Researcher: The target is ComG operon protein 7 from Bacillaceae: MPTLFFLLLLTLYLLWQVDYYHREQAYLHNQKNLMHLENLLHIGVQKAVTNHEHDFFIRLPIGDVLGERLEDSEGTYKLKATLRNGKERVATFTVSPSGEMLHYKEGD

The starting nanobody, numbered sequentially rather than by an antibody scheme, is: QLQLVESGGGLVQAGGSMRLSCAASGTISDKLVGWHRQAPGKQRELVAKIYDTVTLYDDSVKGRFTISRDNTKNTVYLQMNSLKVEDTAVYYCAARLKEPESPTYWGQGTQVTVSS

Modelled complex:
């Protein structure tokens, strides 16, 4: 009787451990993707600030950044970062006449 | 000097579809190519941009418009679906090299009018 009870507890514990492992792996994978997208967007912001280009495209091993300077009086840029696995993120920001980034916003 | 000629514009009812074409006088495979539009009394705005296989859309057209290109014909397309009256504008094709300091080449524009 005590042996059967401990076998049940061990089984529940192992099932819980497997579920925890899978959730932890999914979380880490998502965080890795978010970090790479943020790095790509940062590279795009640096390109816009330093080169004052209307539009640009940057290809890197981890992914691509496509940028467009909007035709407005504020010097607004729209960026799209795309990973090799197809995950993507968009950002919008303004570059002041002095070269400072303002009003950075991610997402559509 | 790269020349761009837009075509395919005209009058269409709201909810309809239209396809714009931009024929280039030279190679476009190495260029950032896109569509812009200007409604009366407004500033010109980005509609869509493409380089290689990567595309960027304005939020107002995402899911309705599709940019594509045919490098063998040196032509860029804009497929416009579910058209709204707000999409009424002159549509311009634009292209430039990805290199810094490269000039942007613009077409003359084609009128798109969406009636209710």
């Amino acid at each position: 009787m005590p042996t059967l009870f401990f076998l049940l507890l061990l089984t529940l514990y192992l099932l819980w451990q497997v579920d925890y492992y899978h959730r932890e792996q999914a979380y880490l994978h998502n965080q890795k993707n978010l970090m790479h997208l943020e790095n790509l967007l940062h590279i795009g912001v640096q390109k816009a600030v330093t080169n004052h280009e209307h539009d640009f495209f940057i290809r890197l091993p981890i992914g691509d950044v496509l940028g467009e300077r909007l035709e407005d009086s504020e010097g607004t840029y729209k960026l799209k970062a795309t990973l090799r696995n197809g995950k993507e993120r968009v950002a919008t920001f303004t570059v002041s006449p002095s070269g400072e980034m303002l009003h950075y916003k991610e997402g559509d | 000097q790269l020349q761009l000629v837009e075509s395919g514009g005209g009058l269409v009812q709201a909810g309809g579809s239209m396809r714009l074409s931009c024929a280039a006088s030279g190679t476009i495979s190495d260029k950032l190519v896109g569509w812009h539009r200007q409604a009366p009394g407004k500033q010109r705005e980005l509609v869509a941009k493409i380089y290689d296989t990567v595309t960027l859309y304005d939020d107002s057209v995402k899911g309705r418009f599709t940019i594509s290109r045919d490098n063998t014909k040196n032509t860029v397309y804009l497929q416009m679906n579910s058209l709204k009256v707000e999409d009424t504008a002159v549509y311009y094709c634009a292209a430039r090299l990805k290199e810094p300091e490269s000039p942007t080449y613009w077409g003359q524009g084609t009128q798109v009018t969406v009636s209710s």

Modeller: All structures and effects on binding here are computed predictions, not measurements.

Researcher: In the binder's CDR2, V54 rests against target F57, D64 and L66, and T55 makes a backbone hydrogen bond with target K80. Do V54->E and T55->N improve affinity?

Modeller: No, predicted affinity drops, and no reliable pose emerges. Glutamate may be unwelcome beside the target's hydrophobic side chains and acidic D64.

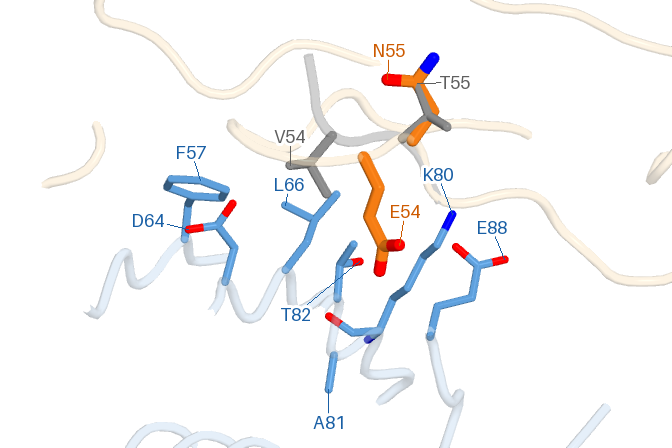
V54->E and T55->N overlaid on the earlier pose, with old side chains gray, new ones orange, and target residues including F57, D64 and K80 blue. Each close-up shows one of several predicted models, with close polar atoms joined by dashes; the text follows the consensus of the predictions, so the two can differ.

Researcher: Binder D52 forms a salt bridge with target R59, and P100 in CDR3 touches target E53. If we make D52->K and P100->D, do we lose affinity?

Modeller: Yes, predicted affinity falls. The placement is uncertain, but both mutations could bring like charges together.

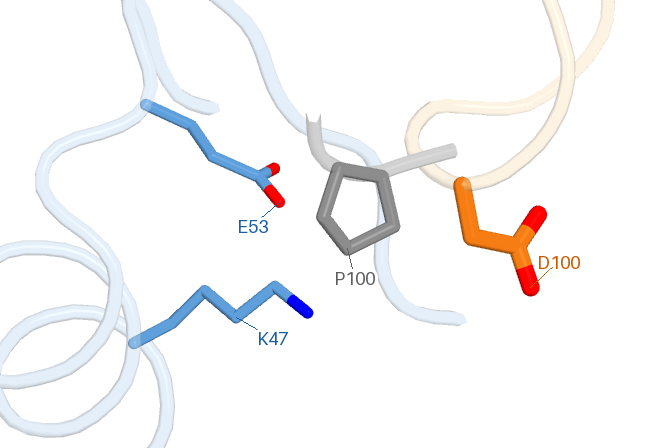
P100->D with target K47 and E53.

Researcher: Binder Y51 lies against target F57. How do Y51->W and D52->I, replacing target R59's partner, affect the bound state?

Modeller: The modelled complex is destabilised, with no clear pose. Isoleucine cannot form the salt bridge, and tryptophan may be too bulky.

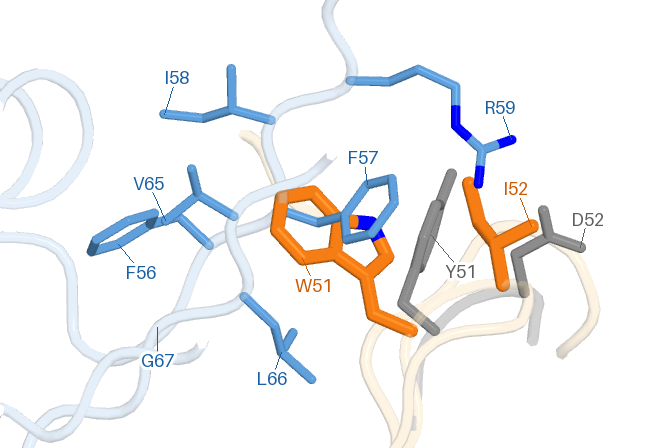
Y51->W and D52->I on the earlier pose, with target F57 and R59.

Researcher: Binder L56 nestles among target L66, K78 and K80. Does L56->F help, together with Y51->L beside target F57?

Modeller: No, expected affinity drops and the geometry is unresolved. Both side chains are hydrophobic, so shape may be the problem.

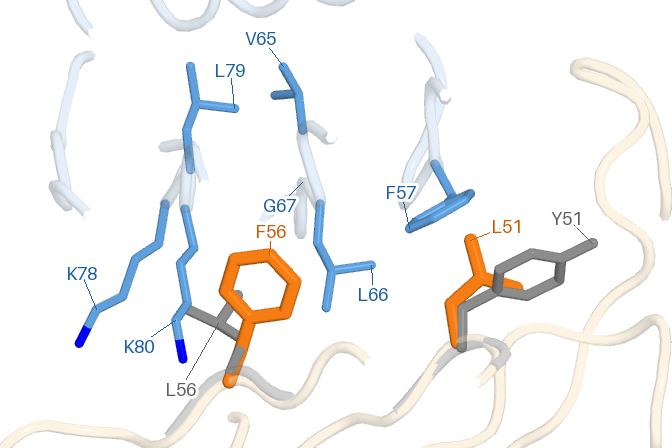
L56->F and Y51->L on the earlier pose, with target F57, L66 and K80.

Researcher: Binder Y57 has a backbone hydrogen bond to target K78. Does Y57->Q, with Y51->W beside target F57, cost affinity?

Modeller: Yes, binding is predicted to weaken. Without a dependable pose, neither mutation can be singled out. The start remains the best design so far.

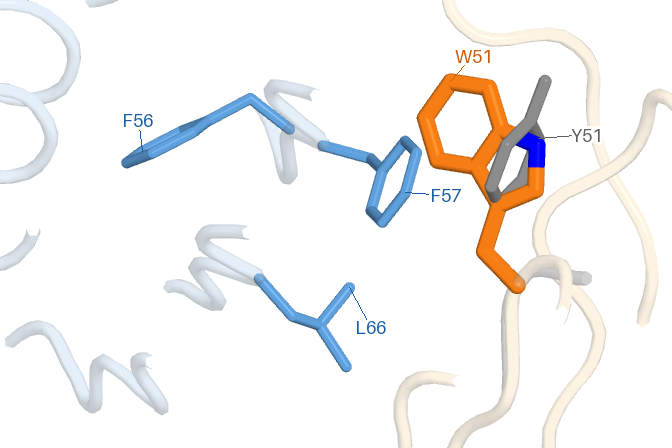
Y51->W with target F56, F57 and L66.

Researcher: How would you characterise Y57->Q paired with D58->N, whose aspartate only grazes target K78?

Modeller: The modelled bound state is stabilised, making this the best design so far. Binder Q57 keeps the backbone bond, and N58 brushes target L70. Framework H36 and Q43 gain hydrogen bonds to target E68 and S73, while binder R44 loses target E71. The mutated residues' own contacts don't explain the gain.

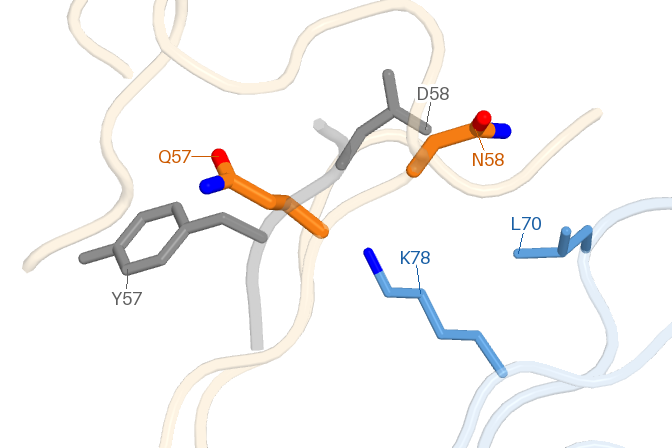
Y57->Q and D58->N with target L70 and K78.

Researcher: Binder T55 bonds to target K80, and P100 now just skims target E53. Do T55->M and P100->Y improve affinity?

Modeller: No, predicted affinity drops sharply, leaving no trustworthy pose. The larger side chains may be hard to accommodate.

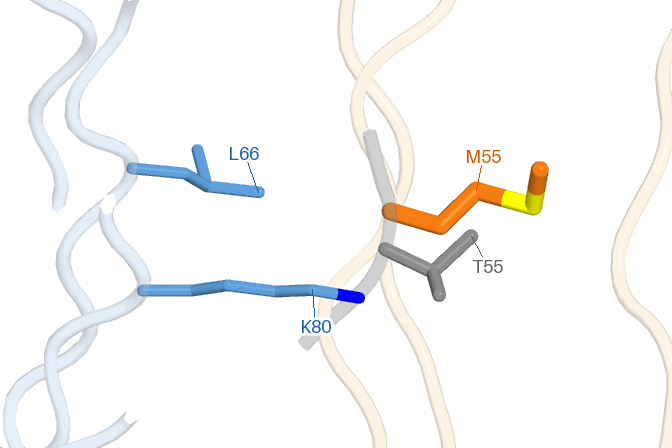
T55->M with target L66 and K80.

Researcher: Binder K49 forms salt bridges with target D55 and E68, and binder R96 also grips that aspartate. With K49->Y and R96->K, do we lose affinity?

Modeller: Yes, the computed loss is large and the pose uncertain. Tyrosine removes a charge between two acids, and lysine may not reproduce arginine's hydrogen bonding.

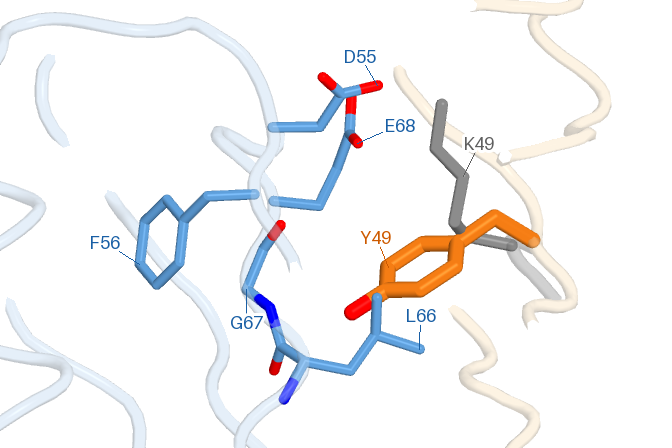
K49->Y on the earlier pose, with target D55, L66 and E68.

Researcher: Binder K31 in CDR1 has no lasting contact, and E101 in CDR3 hardly reaches target E53. What do K31->Y and E101->G do to the bound state?

Modeller: It is predicted to be greatly stabilised, and both carry forward. Binder Y31 makes no steady contact, but G101 gains a backbone hydrogen bond to target E53, and binder L32 settles against target D55 and F56. Glycine may relieve charge repulsion and let the loop approach, though its contribution isn't isolated.

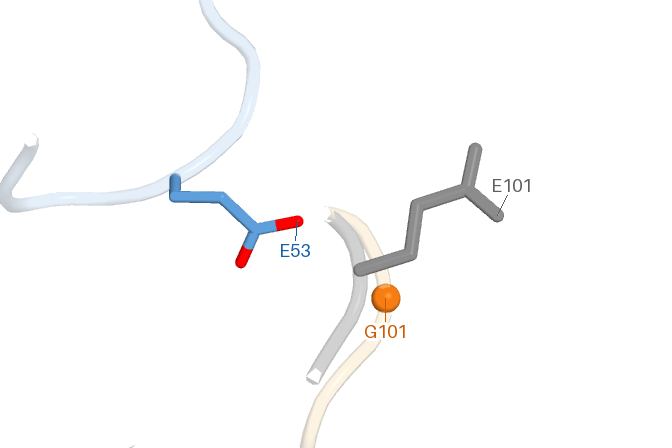
E101->G with target E53.

Researcher: Binder V54 still meets target F57, D64 and L66, with T55 bonded to target K80. Do V54->Y and T55->D strengthen binding?

Modeller: No, expected affinity drops steeply, without a settled pose. Tyrosine may overfill valine's space, and aspartate adds charge near it.

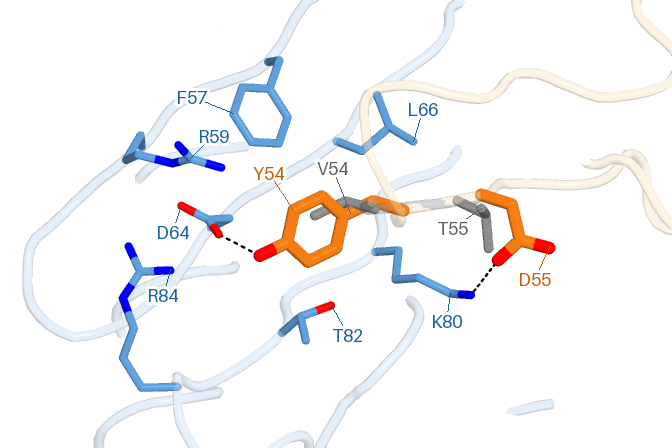
V54->Y and T55->D with target F57, D64, L66 and K80.

Researcher: Binder L32 contacts target D55 and F56, while binder L56 contacts target L66, G67, K78 and K80. Do L32->M and L56->T cost affinity?

Modeller: Yes, a great deal in the prediction. No pose is convincing, but threonine probably covers less of the target's strands than leucine.

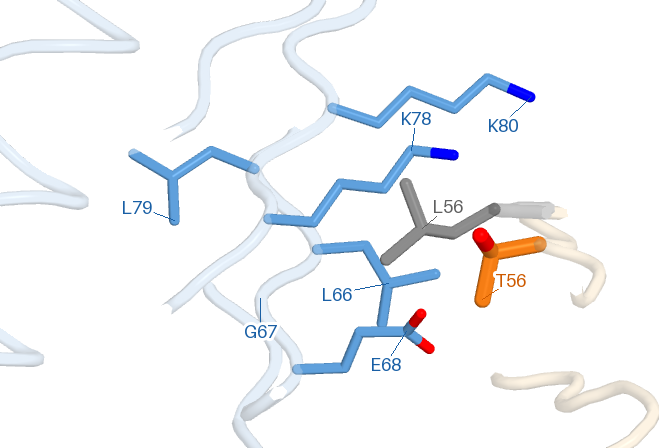
L56->T with target L66, G67, K78 and K80.

Researcher: Binder Y51 leans on target F57, and Q57 now only brushes target K78. How do Y51->F and Q57->Y affect the complex?

Modeller: It is stabilised in the prediction, giving the best design so far. Both positions keep those contacts, and framework H36 and R44 gain packing against target E71. The hydroxyl at binder position 51 seems dispensable, though either mutation could account for the gain.

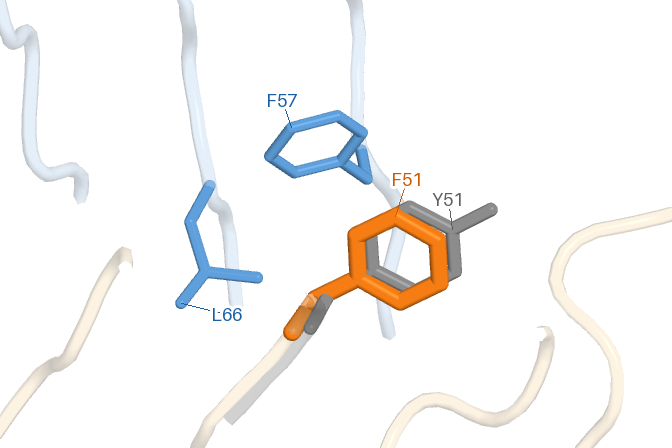
Y51->F with target F57 and L66.

Researcher: Binder R96 now forms salt bridges with target E53 and D55. Does R96->Y improve affinity, together with T55->D at the backbone bond to target K80?

Modeller: No, predicted affinity plunges and the placement becomes unclear. Removing a positive charge between two acids is a plausible cause.

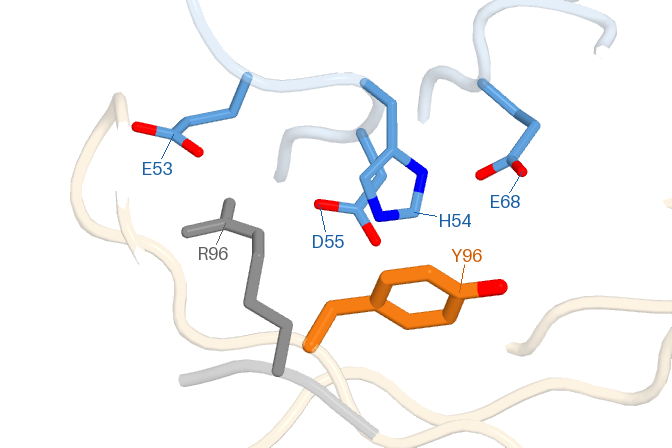
R96->Y on the earlier pose, with target E53 and D55.

Researcher: If we make L32->Y, against target D55 and F56, and V54->L, against target F57, D64 and L66, do we lose affinity?

Modeller: Yes, computed affinity falls heavily, with no reliable arrangement. Extra bulk at either site may disturb the fit.

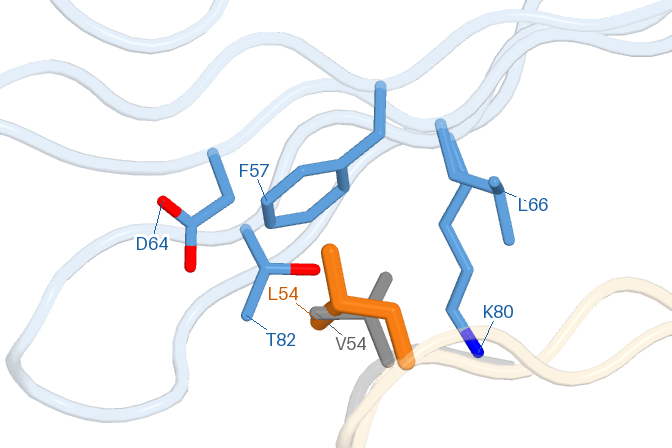
V54->L with target F57, D64 and L66.

Researcher: Binder F51 sits on target F57, and S102 lightly touches target E53. What is the impact of F51->I and S102->R?

Modeller: The modelled complex is strongly destabilised. Binder I51 still meets target F57, but R102 finds no steady partner, and framework packing against target E71 and D72 is lost. Isoleucine may replace a flat ring poorly, though arginine could share the blame.

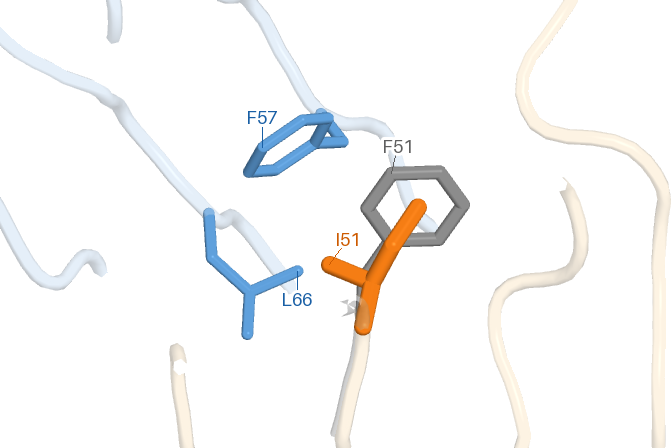
F51->I with target F57 and L66.

Researcher: Does affinity improve with K49->R, at the salt bridges to target D55 and E68, and F51->W, against target F57?

Modeller: No, predicted binding is far weaker, with no clear pose. Charge and aromatic character survive, suggesting that size or geometry matters.

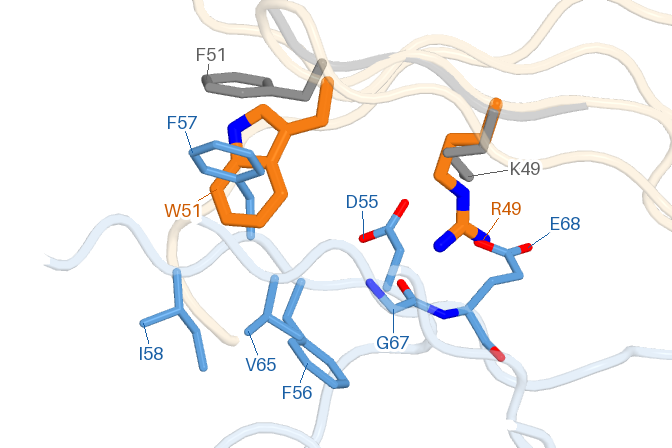
K49->R and F51->W on the earlier pose, with target D55, F57 and E68.

Researcher: Do we lose affinity with F51->Y, beside target F57, and R96->S, replacing the partner of target E53 and D55?

Modeller: Yes, expected affinity falls sharply. Binder Y51 keeps its contact, but S96 scarcely reaches target D55. Since earlier designs tolerate this tyrosine, the missing salt bridges are the likelier cause.

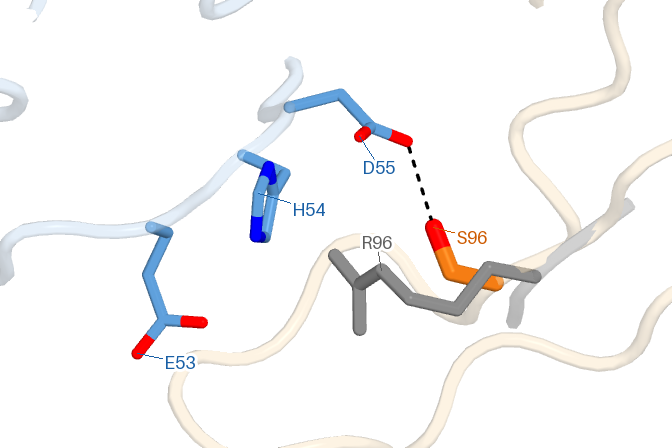
R96->S with target E53, H54 and D55.

Researcher: How would you characterise L32->I, facing target D55 and F56, combined with V54->L, facing target F57, D64 and L66?

Modeller: The computed bound state is much less stable, and its geometry unresolved. Both trials containing V54->L fare badly, but both also replace binder L32, so the cause stays open.

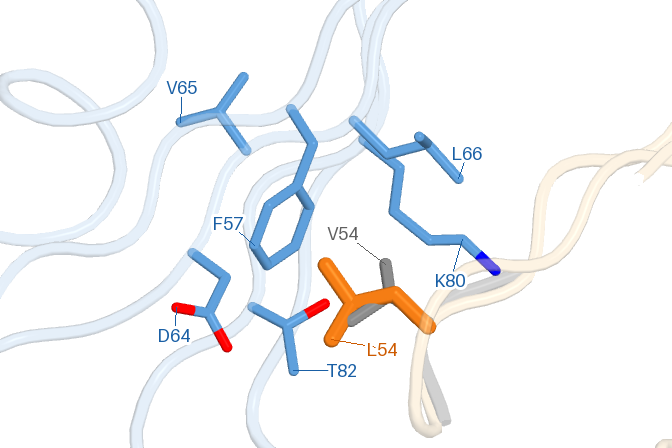
V54->L with target F57, D64, L66 and T82.

Researcher: Do L32->F, at target D55 and F56, and D52->E, at the salt bridge to target R59, improve affinity?

Modeller: No, predicted affinity drops greatly. Binder E52 keeps the bridge, and F32 additionally reaches target F57 and L66. However, binder R44, K49 and V54 lose packing against target E71, L66 and D64, respectively. The larger residues may displace their neighbours.

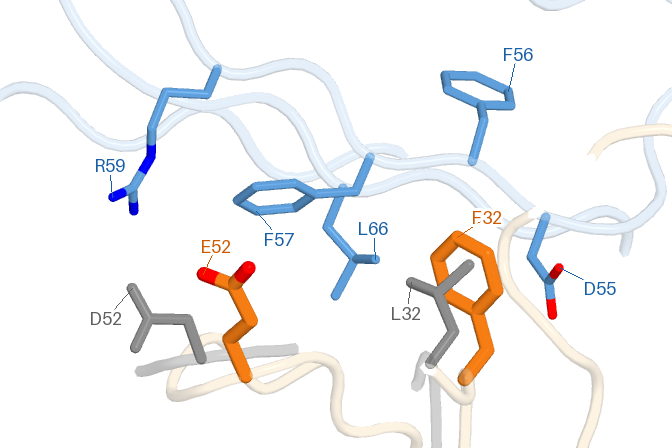
L32->F and D52->E with target D55, F56, F57, R59 and L66.

Researcher: Which design ranks best overall?

Modeller: The one carrying K31->Y, Y51->F, D58->N and E101->G, which has a confidently modelled interface and is predicted to bind far better than the start: QLQLVESGGGLVQAGGSMRLSCAASGTISDYLVGWHRQAPGKQRELVAKIFDTVTLYNDSVKGRFTISRDNTKNTVYLQMNSLKVEDTAVYYCAARLKEPGSPTYWGQGTQVTVSS

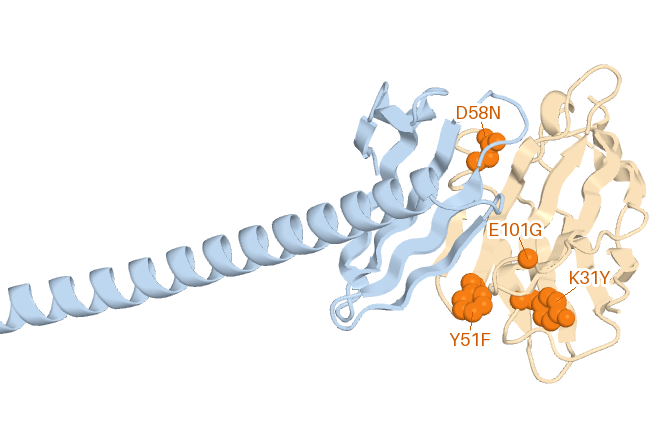
The final complex, with the target pale blue, the binder pale orange and side chains differing from the start as orange spheres.

Researcher: What does this target want from a binder?

Modeller: The predictions favour closely fitting hydrophobic side chains on the target's strands: binder L32 on target F56, F51 on target F57, V54 and L56 around target L66, and framework L46 by target L70. Complementary charges surround them: binder K49 and R96 face target E53, D55 and E68, binder R44 pairs with target E71, and binder D52 and D59 with target R59 and K78. Binder T55 and G101 add backbone hydrogen bonds.

Because the mutations come in pairs, individual preferences are inferences. Still, the predictions argue against breaking the salt bridges at binder positions 49, 52 and 96, enlarging 54, replacing the leucines at 32 and 56, or putting tryptophan or an aliphatic residue at 51.